# Reshaping a nanobody against a DinB family protein

The starting design is a 113-residue nanobody that sits against a mostly helical face of its target, a DinB family protein from Bacteroidota.

Target sequence: MPYELSPDEYAPFYADYVKQVADLSPADELARQLATVPATFLRFSDEQALYRYEAGKWSLKEVLGHLTDSERIFAARALRMARGDKTPLPGFDQNTYIGPAHFDQRSLVDLMDEFRAVRMATLALLRSLGAEELQRRGTASGATVSVRALFVIMAGHVRHHLAIVQQRYLPGMQ

Starting design: QVQLQESGGGLVQPGGSLRLSCAASGTDVRKGALGWYRQAPGKERELVASIVPRNYTFYAESVEGRFTISRDNVKNTLYLQMNSLKPEDTAMYYCRDFLSDSWGQGTQVTVSS

Folding the sequences together gives this model.
């Protein structure tokens, strides 16, 4: 069943992610992405996955690594807030993670295995939470967010990047 | 139009085996993202196994080591080999094409003494 989020459950810059999954069950979409994410990336060889559509943009491997990095952070926020931890949590600068991560030096299958493992942990956490925990709120990156909005954001964030791969990467790789 | 038709279900004793088939049309199983779901009475459908390009597979922990997903690209058919069946495996089994979001009608598997 879709969550009916109110606008005060997430920062406005997440609105596009929320919109992309507004009519979907977040649990089903997160599970479905265990198939759609590998289907999007694993059609390419490791060499093809080094493609960047423009100088200064990420490779396909870096996009996939970013999905996993972001999910670890969003899931940690969801865990802490679900447990009632009111500590304000910091933001992160995703661009500064790419260089040290060395995603281009890893195989696409290795990167995908990490995404799968992290998503499986995310789904296990979601299954453990009841309605009360899902409605809890906390502060991350200076803004209020609910636990349930974080799961919606995780699903929508992946959809956002899959759309970019379709629109910006695929045309140059044919 | 993607069309999926499951077969191979039935009644089997605990410890037995079944092989489910999903005949596909309107999609190429070699390049597709396909999987098996199951739904026990009173429960939600759950993903059991999937297979995508490069034969990248996923298995639910409850079936890992007992079930094997595969495909025959010539027959354009997806399979689920189910070994060491348990009463907990009793469910309606559905084939799904993830890219078109299409479902088959399902095939019943019943594991009972």
């Amino acid at each position: 069943m879709p969550y009916e989020l109110s606008p005060d459950e997430y920062a406005p810059f997440y609105a596009d992610y929320v919109k992309q999954v507004a009519d979907l069950s977040p649990a089903d979409e997160l599970a479905r992405q265990l198939a759609t994410v590998p289907a999007t990336f694993l059609r390419f060889s490791d060499e093809q996955a080094l493609y960047r559509y423009e100088a200064g943009k990420w490779s396909l491997k870096e996009v996939l690594g970013h999905l996993t990095d972001s999910e670890r952070i969003f899931a940690a926020r969801a865990l802490r807030m679900a447990r009632g931890d009111k500590t304000p949590l910091p933001g992160f600068d995703q661009n500064t993670y790419i260089g040290p991560a060395h995603f281009d030096q890893r195989s696409l299958v290795d990167l995908m295995d990490e995404f799968r493992a992290v998503r499986m942990a995310t789904l296990a956490l979601l299954r453990s939470l009841g309605a009360e925990e899902l409605q809890r709120r906390g502060t991350a990156s200076g803004a209020t967010v609910s636990v349930r909005a974080l799961f919606v954001i995780m699903a929508g964030h992946v959809r956002h990047h899959l759309a970019i791969v379709q629109q910006r990467y695929l045309p140059g790789m044919q | 139009q993607v069309q999926l038709q499951e077969s191979g279900g039935g009644l089997v004793q605990p410890g037995g085996s079944l092989r489910l088939s999903c005949a596909a049309s309107g999609t190429d199983v070699r390049k597709g993202a396909l999987g098996w779901y199951r739904q026990a009475p009173g429960k939600e459908r759950e993903l059991v196994a999937s297979i995508v390009p490069r034969n990248y597979t996923f298995y639910a922990e409850s079936v890992e080591g007992r079930f094997t997903i595969s495909r025959d690209n010539v027959k354009n058919t997806l399979y689920l080999q189910m070994n060491s069946l348990k009463p907990e495996d009793t469910a309606m089994y559905y084939c799904r094409d993830f890219l078109s979001d299409s479902w088959g009608q399902g095939t019943q598997v019943t594991v009972s003494s």

Numbering runs sequentially along each chain, not by an antibody scheme, and residues belong to the binder unless marked as the target's. All structures and binding effects here, however believable, are computed rather than measured.

The CDR2 loop supplies most of the interface. Y56 lies against target P38, L42, M112 and R116, with hydrogen bonds to target M112, D113 and R116. R54 forms a salt bridge with target D46, the T57 backbone bonds to target R116, and F58 meets target M120. In CDR3, F98 rests on target A35, while R96 pairs with target D28 but also sits near the positive target R32.

Each variant is built on the best design so far, the incumbent, and compared with it.

## Variant 1: R54Q + T57D

What happens when CDR2 trades arginine for glutamine and threonine for aspartate?

Result: The pair is predicted to be harmful. Q54 still contacts target L42 but loses the salt bridge to target D46 and the bond to the target F44 backbone. D57 keeps its backbone bond, while Y56 loses its hydrogen bond to target R116. The missing charge pair is a plausible cause, though neither change is isolated.

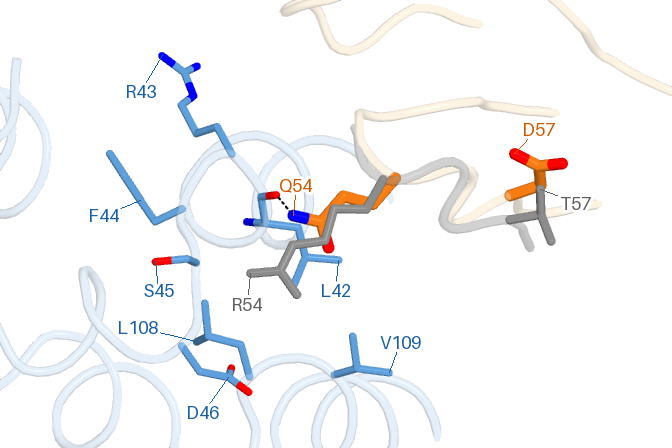
R54Q + T57D near target L42, F44 and D46, with old side chains in gray, new ones in orange and target residues in blue. Dashes in these pictures mark polar contacts in a single prediction; the description keeps to bonds found in a majority of the models.

## Variant 2: R96Y + F98I

How does CDR3 fare with tyrosine at 96 and isoleucine at 98?

Result: The modelled interaction gets stronger, and both changes enter the incumbent. Y96 gives up the salt bridge to target D28 and only grazes target R32, but no longer sets a positive charge beside it. I98 loses a backbone bond to target R32 and extends from target A35 to T36 and A39. Less repulsion, broader packing or both may account for the gain.

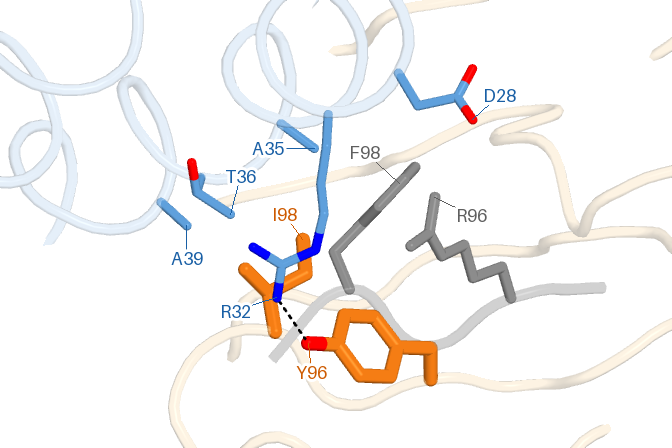
R96Y + F98I with target D28, R32, A35, T36 and A39.

## Variant 3: T57S

What does removing threonine's methyl group do?

Result: This variant comes out behind in the prediction. The backbone bond to target R116 persists, and F58 gains contact with target M120, so the contacts do not explain the loss. Threonine's branched side chain may help hold the local backbone in shape.

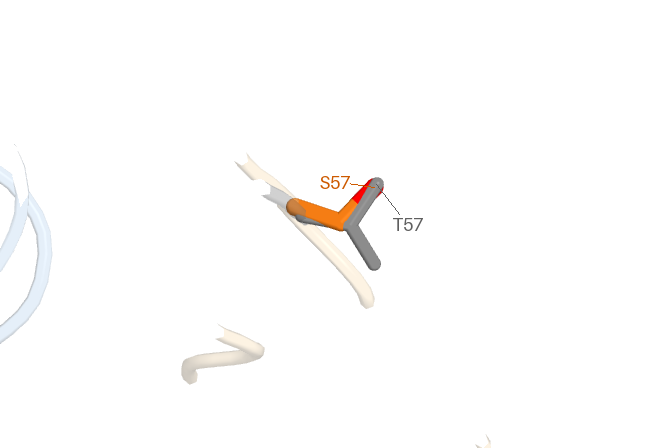
T57S, with no target residue near enough to be drawn.

## Variant 4: P53D

What follows when aspartate replaces the CDR2 proline?

Result: The change is computed to be unfavorable. D53 touches target L42 and R43 as proline does, but L99 loses contact with target R43. Proline's rigidity may be useful here, or a charge may be poorly accommodated beside the target leucine.

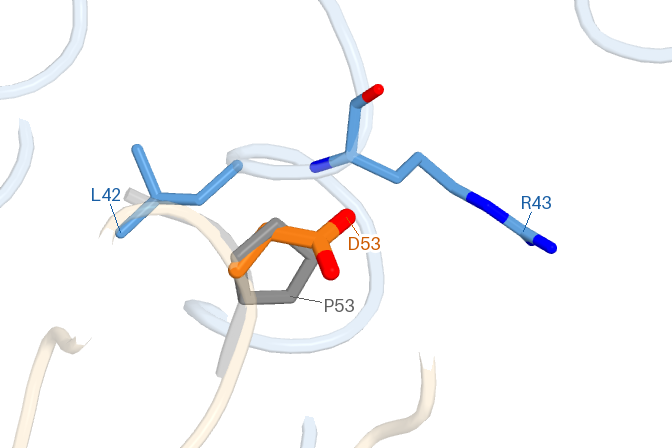
P53D beside target L42 and R43.

## Variant 5: Y56T + T57S

How do two smaller hydroxyl-bearing side chains perform?

Result: The modelled interaction gets much weaker. In the incumbent, Y56 nestles among target P38, L42, V109, M112 and R116 and hydrogen-bonds to target D113. The variant cannot be placed reliably on the target, so its contacts are unknown. Since T57S alone costs less, losing the ring probably adds to the damage.

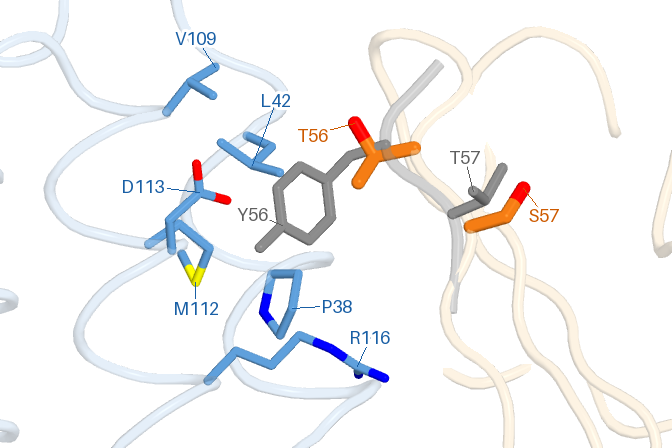
Y56T + T57S with target P38, L42, M112, D113 and R116.

## Variant 6: Y56E

What is the effect of glutamate in place of this tyrosine?

Result: It is predicted to be very harmful, and again no dependable binding arrangement emerges. Glutamate would bring a negative charge to the largely nonpolar patch that tyrosine covers, next to the acidic target D113, which is likely a poor match.

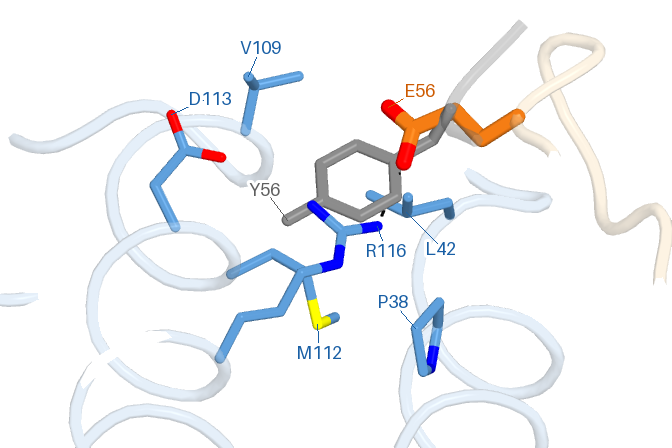
Y56E with target P38, L42, V109, M112, D113 and R116.

## Variant 7: S50F

What happens when a small serine becomes a phenylalanine?

Result: The change is predicted to be harmless but brings no clear gain, so the incumbent stays. S50 only brushes target A35, whereas F50 lies against target L34, A35 and P38. F58 also picks up target R116 and M120. Added contact does not necessarily improve a design.

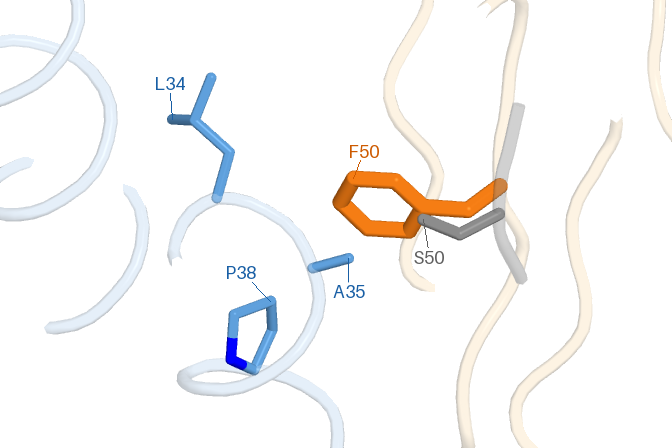
S50F beside target L34, A35 and P38.

## Variant 8: Y96T

How does threonine compare with tyrosine at 96?

Result: Threonine comes out ahead in the prediction and is carried forward. Y96 scarcely reaches target R32, and T96 makes no consistent contact with the target, while F58 gains contact with target M120. The benefit seems indirect: a smaller neutral side chain may let the binder settle more comfortably.

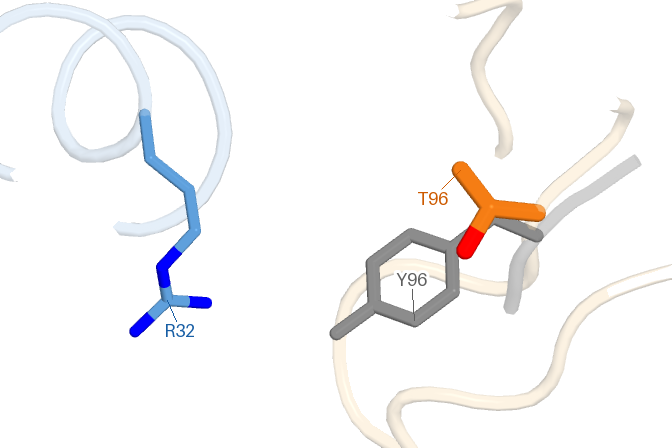
Y96T with target R32.

## Variant 9: R30E

What does reversing a charge in CDR1 do?

Result: The modelled interaction is essentially unchanged, and the incumbent keeps R30. Neither arginine nor glutamate engages the target consistently from here, which probably explains the indifference to charge.

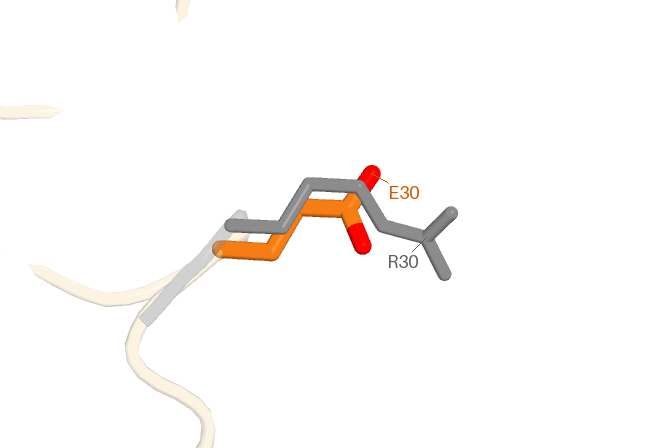
R30E, with no target residue within drawing range.

## Variant 10: P53V + I98F

What comes of valine at 53 together with phenylalanine at 98?

Result: The pair comes out about level in the prediction and is not adopted. V53 keeps target L42 but loses target R43. F98 stays on target A35 and exchanges target T36 and A39 for packing and a backbone bond with target R32, which also gains a salt bridge from D101. Gains and losses may cancel.

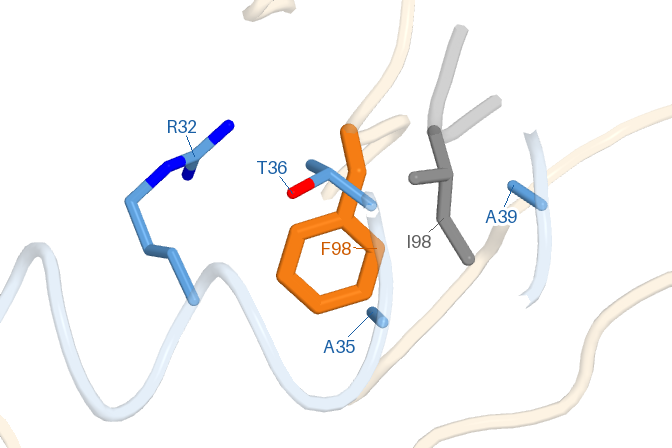
I98F with target R32, A35, T36 and A39.

## Variant 11: I98N

How does a polar amide fare at 98?

Result: It is computed to be strongly unfavorable. N98 hydrogen-bonds to target R32 through both backbone and side chain, but isoleucine's contacts with target A35, T36 and A39 disappear. This stretch of small helical residues appears to need nonpolar cover more than the binder needs extra hydrogen bonds.

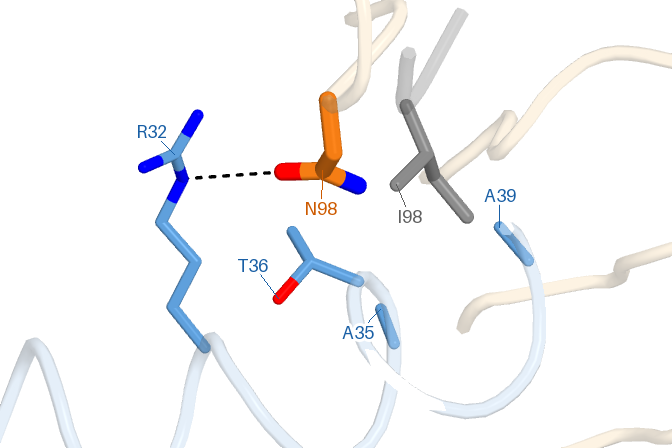
I98N beside target R32, A35, T36 and A39.

## Variant 12: Y56W + F58Q

What happens with tryptophan at 56 and glutamine at 58?

Result: The modelled interaction gets weaker. W56 reproduces tyrosine's contacts, including the bond to target D113. Q58 trades nonpolar contact with target L34 and M120 for hydrogen bonds to target R116 and the target L34 backbone, and T57 loses its backbone bond. The contacts point toward position 58, but the bulkier tryptophan could also contribute.

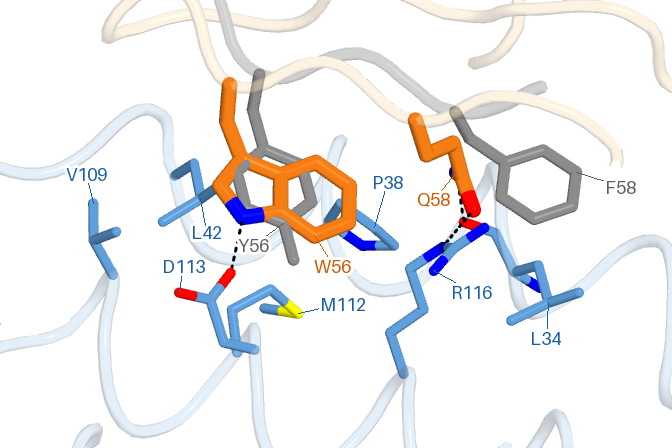
Y56W + F58Q with target L34, P38, L42, M112, D113 and R116.

## Variant 13: Y56M + T57D

How do methionine at 56 and aspartate at 57 perform together?

Result: This variant falls far behind in the prediction. M56 retains most of tyrosine's packing but has no hydrogen bond to target D113. D57 keeps the backbone bond, while R54 loses its salt bridge and F58 leaves target M120. The disturbance spreads across CDR2 and cannot be assigned to either change alone.

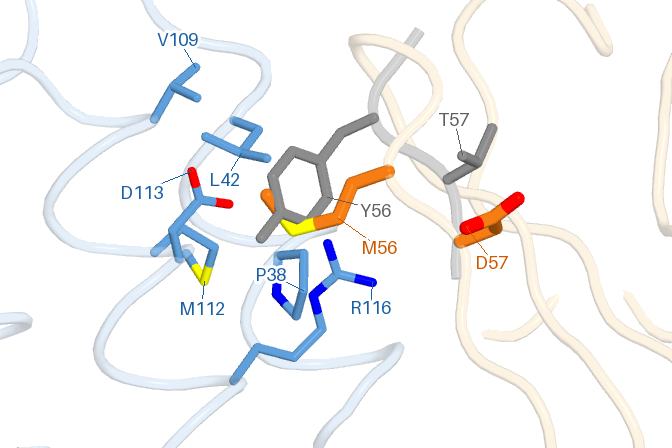
Y56M + T57D with target P38, L42, M112, D113 and R116.

## Variant 14: T57I + I98F

What comes of isoleucine at 57 together with phenylalanine at 98?

Result: The pair is predicted to be helpful and joins the incumbent. I57 keeps the backbone bond to target R116. F98 holds target A35 and T36 and reaches target R32 instead of A39. In the framework, R45 gains a salt bridge to target D28, while E44 leaves that acid's vicinity and bonds to target S25. I98F gives no net gain alongside P53V, so its partner seems to matter, but neither change is tested alone.

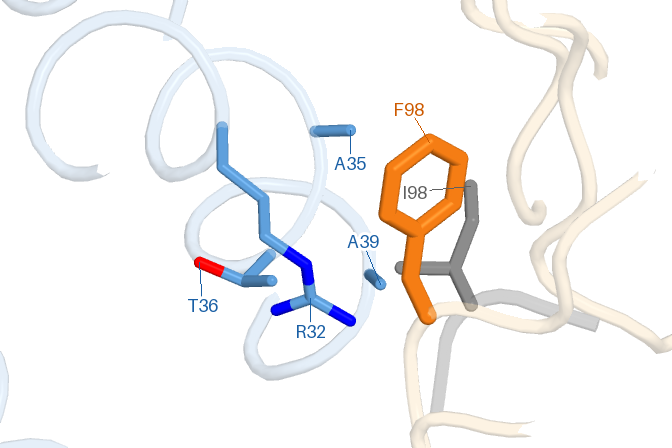
I98F near target R32, A35, T36 and A39.

## Variant 15: I57A + F58Y

What follows from trimming 57 to alanine and adding a hydroxyl at 58?

Result: The combination is computed to be highly unfavorable. A57 retains the backbone bond, and Y58 touches target L34 and M120 but no longer target R116. Framework contacts rearrange, and A33 loses target A39. Lost branching at 57 would fit the T57S outcome, though the new hydroxyl may also suit its nonpolar surroundings poorly.

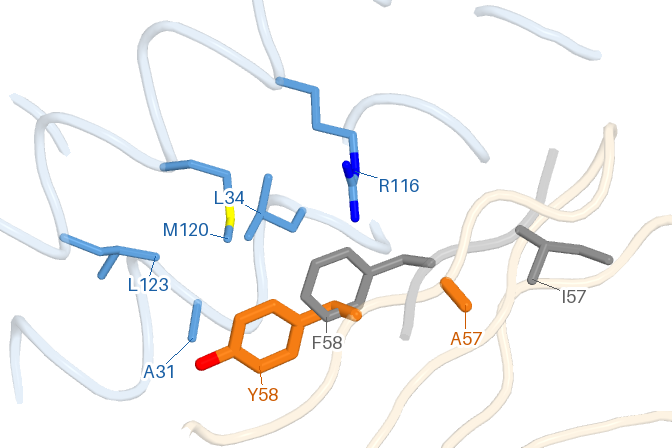
I57A + F58Y with target A31, L34, R116, M120 and L123.

## Variant 16: R54W

How does tryptophan compare with arginine at 54?

Result: The modelled interaction becomes far weaker. W54 still leans on target L42 and bonds to its backbone, but the salt bridge to target D46 and the bond to the target F44 backbone are gone. P53 also loses target R43. As with the variant containing R54Q, the loss suggests that this target loop prefers a long, positive side chain.

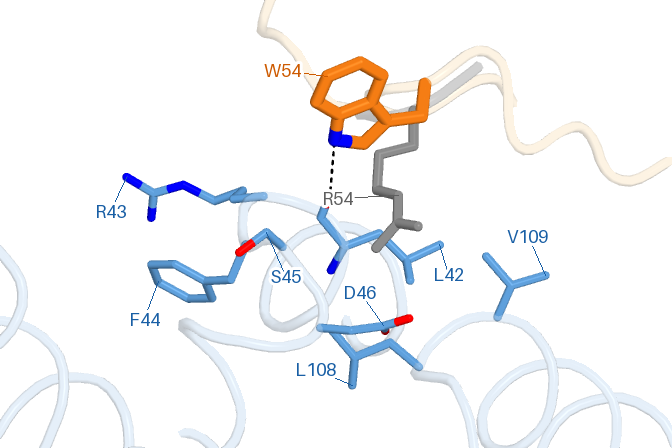
R54W near target L42, R43, F44 and D46.

## Variant 17: Y56L

What is the effect of leucine at 56?

Result: It is predicted to be severely harmful. L56 touches target L42 and R116 but misses target P38 and M112 and cannot hydrogen-bond to target D113. The framework links to target S25 and D28 also vanish. Nonpolar character alone seems insufficient without tyrosine's reach and polar tip.

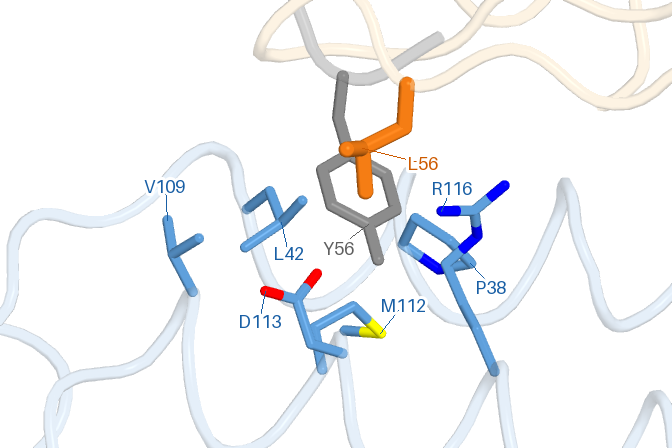
Y56L with target P38, L42, V109, M112, D113 and R116.

## The final design

Variant 14 is the best overall and comes out far ahead of the start in the prediction. Its net changes are T57I + R96T, since position 98 returns to phenylalanine. Its interface is modelled with confidence.

Final design: QVQLQESGGGLVQPGGSLRLSCAASGTDVRKGALGWYRQAPGKERELVASIVPRNYIFYAESVEGRFTISRDNVKNTLYLQMNSLKPEDTAMYYCTDFLSDSWGQGTQVTVSS

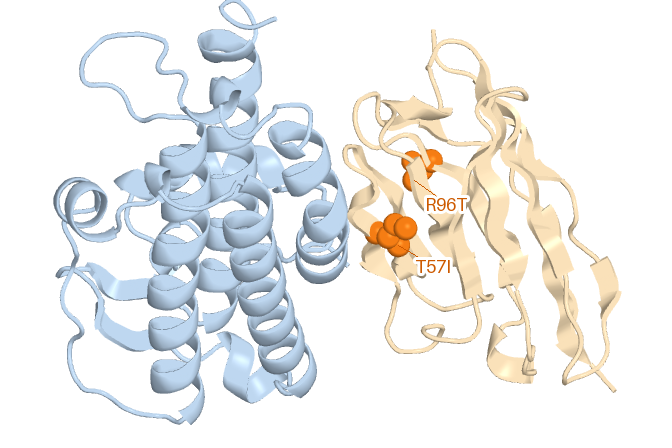
The whole final complex, with the target in pale blue, the binder in pale orange and side chains that differ from the start as orange spheres.

## What this target wants from a binder

The predictions favor an interface centered on CDR2. At 56 they favor tyrosine, which covers target P38, L42, M112 and R116 while donating a hydrogen bond to target D113. At 54 they favor arginine, paired with target D46. Proline at 53 and phenylalanine at 58 supply neighboring packing, although 58 is only ever changed alongside another position. Position 57 binds through its backbone and appears to prefer a branched side chain such as isoleucine or threonine.

In CDR3, the predictions favor a small neutral residue at 96 and phenylalanine or isoleucine at 98, against the target helix around A35. Salt bridges from R45 to target D28 and from D101 to target R32 complete the modelled interface, while positions 30 and 50 tolerate the changes tried.

The predictions argue against shrinking or charging 56, removing the positive charge at 54, trimming 57, placing aspartate at 53, and trading nonpolar contact for hydrogen bonds at 98.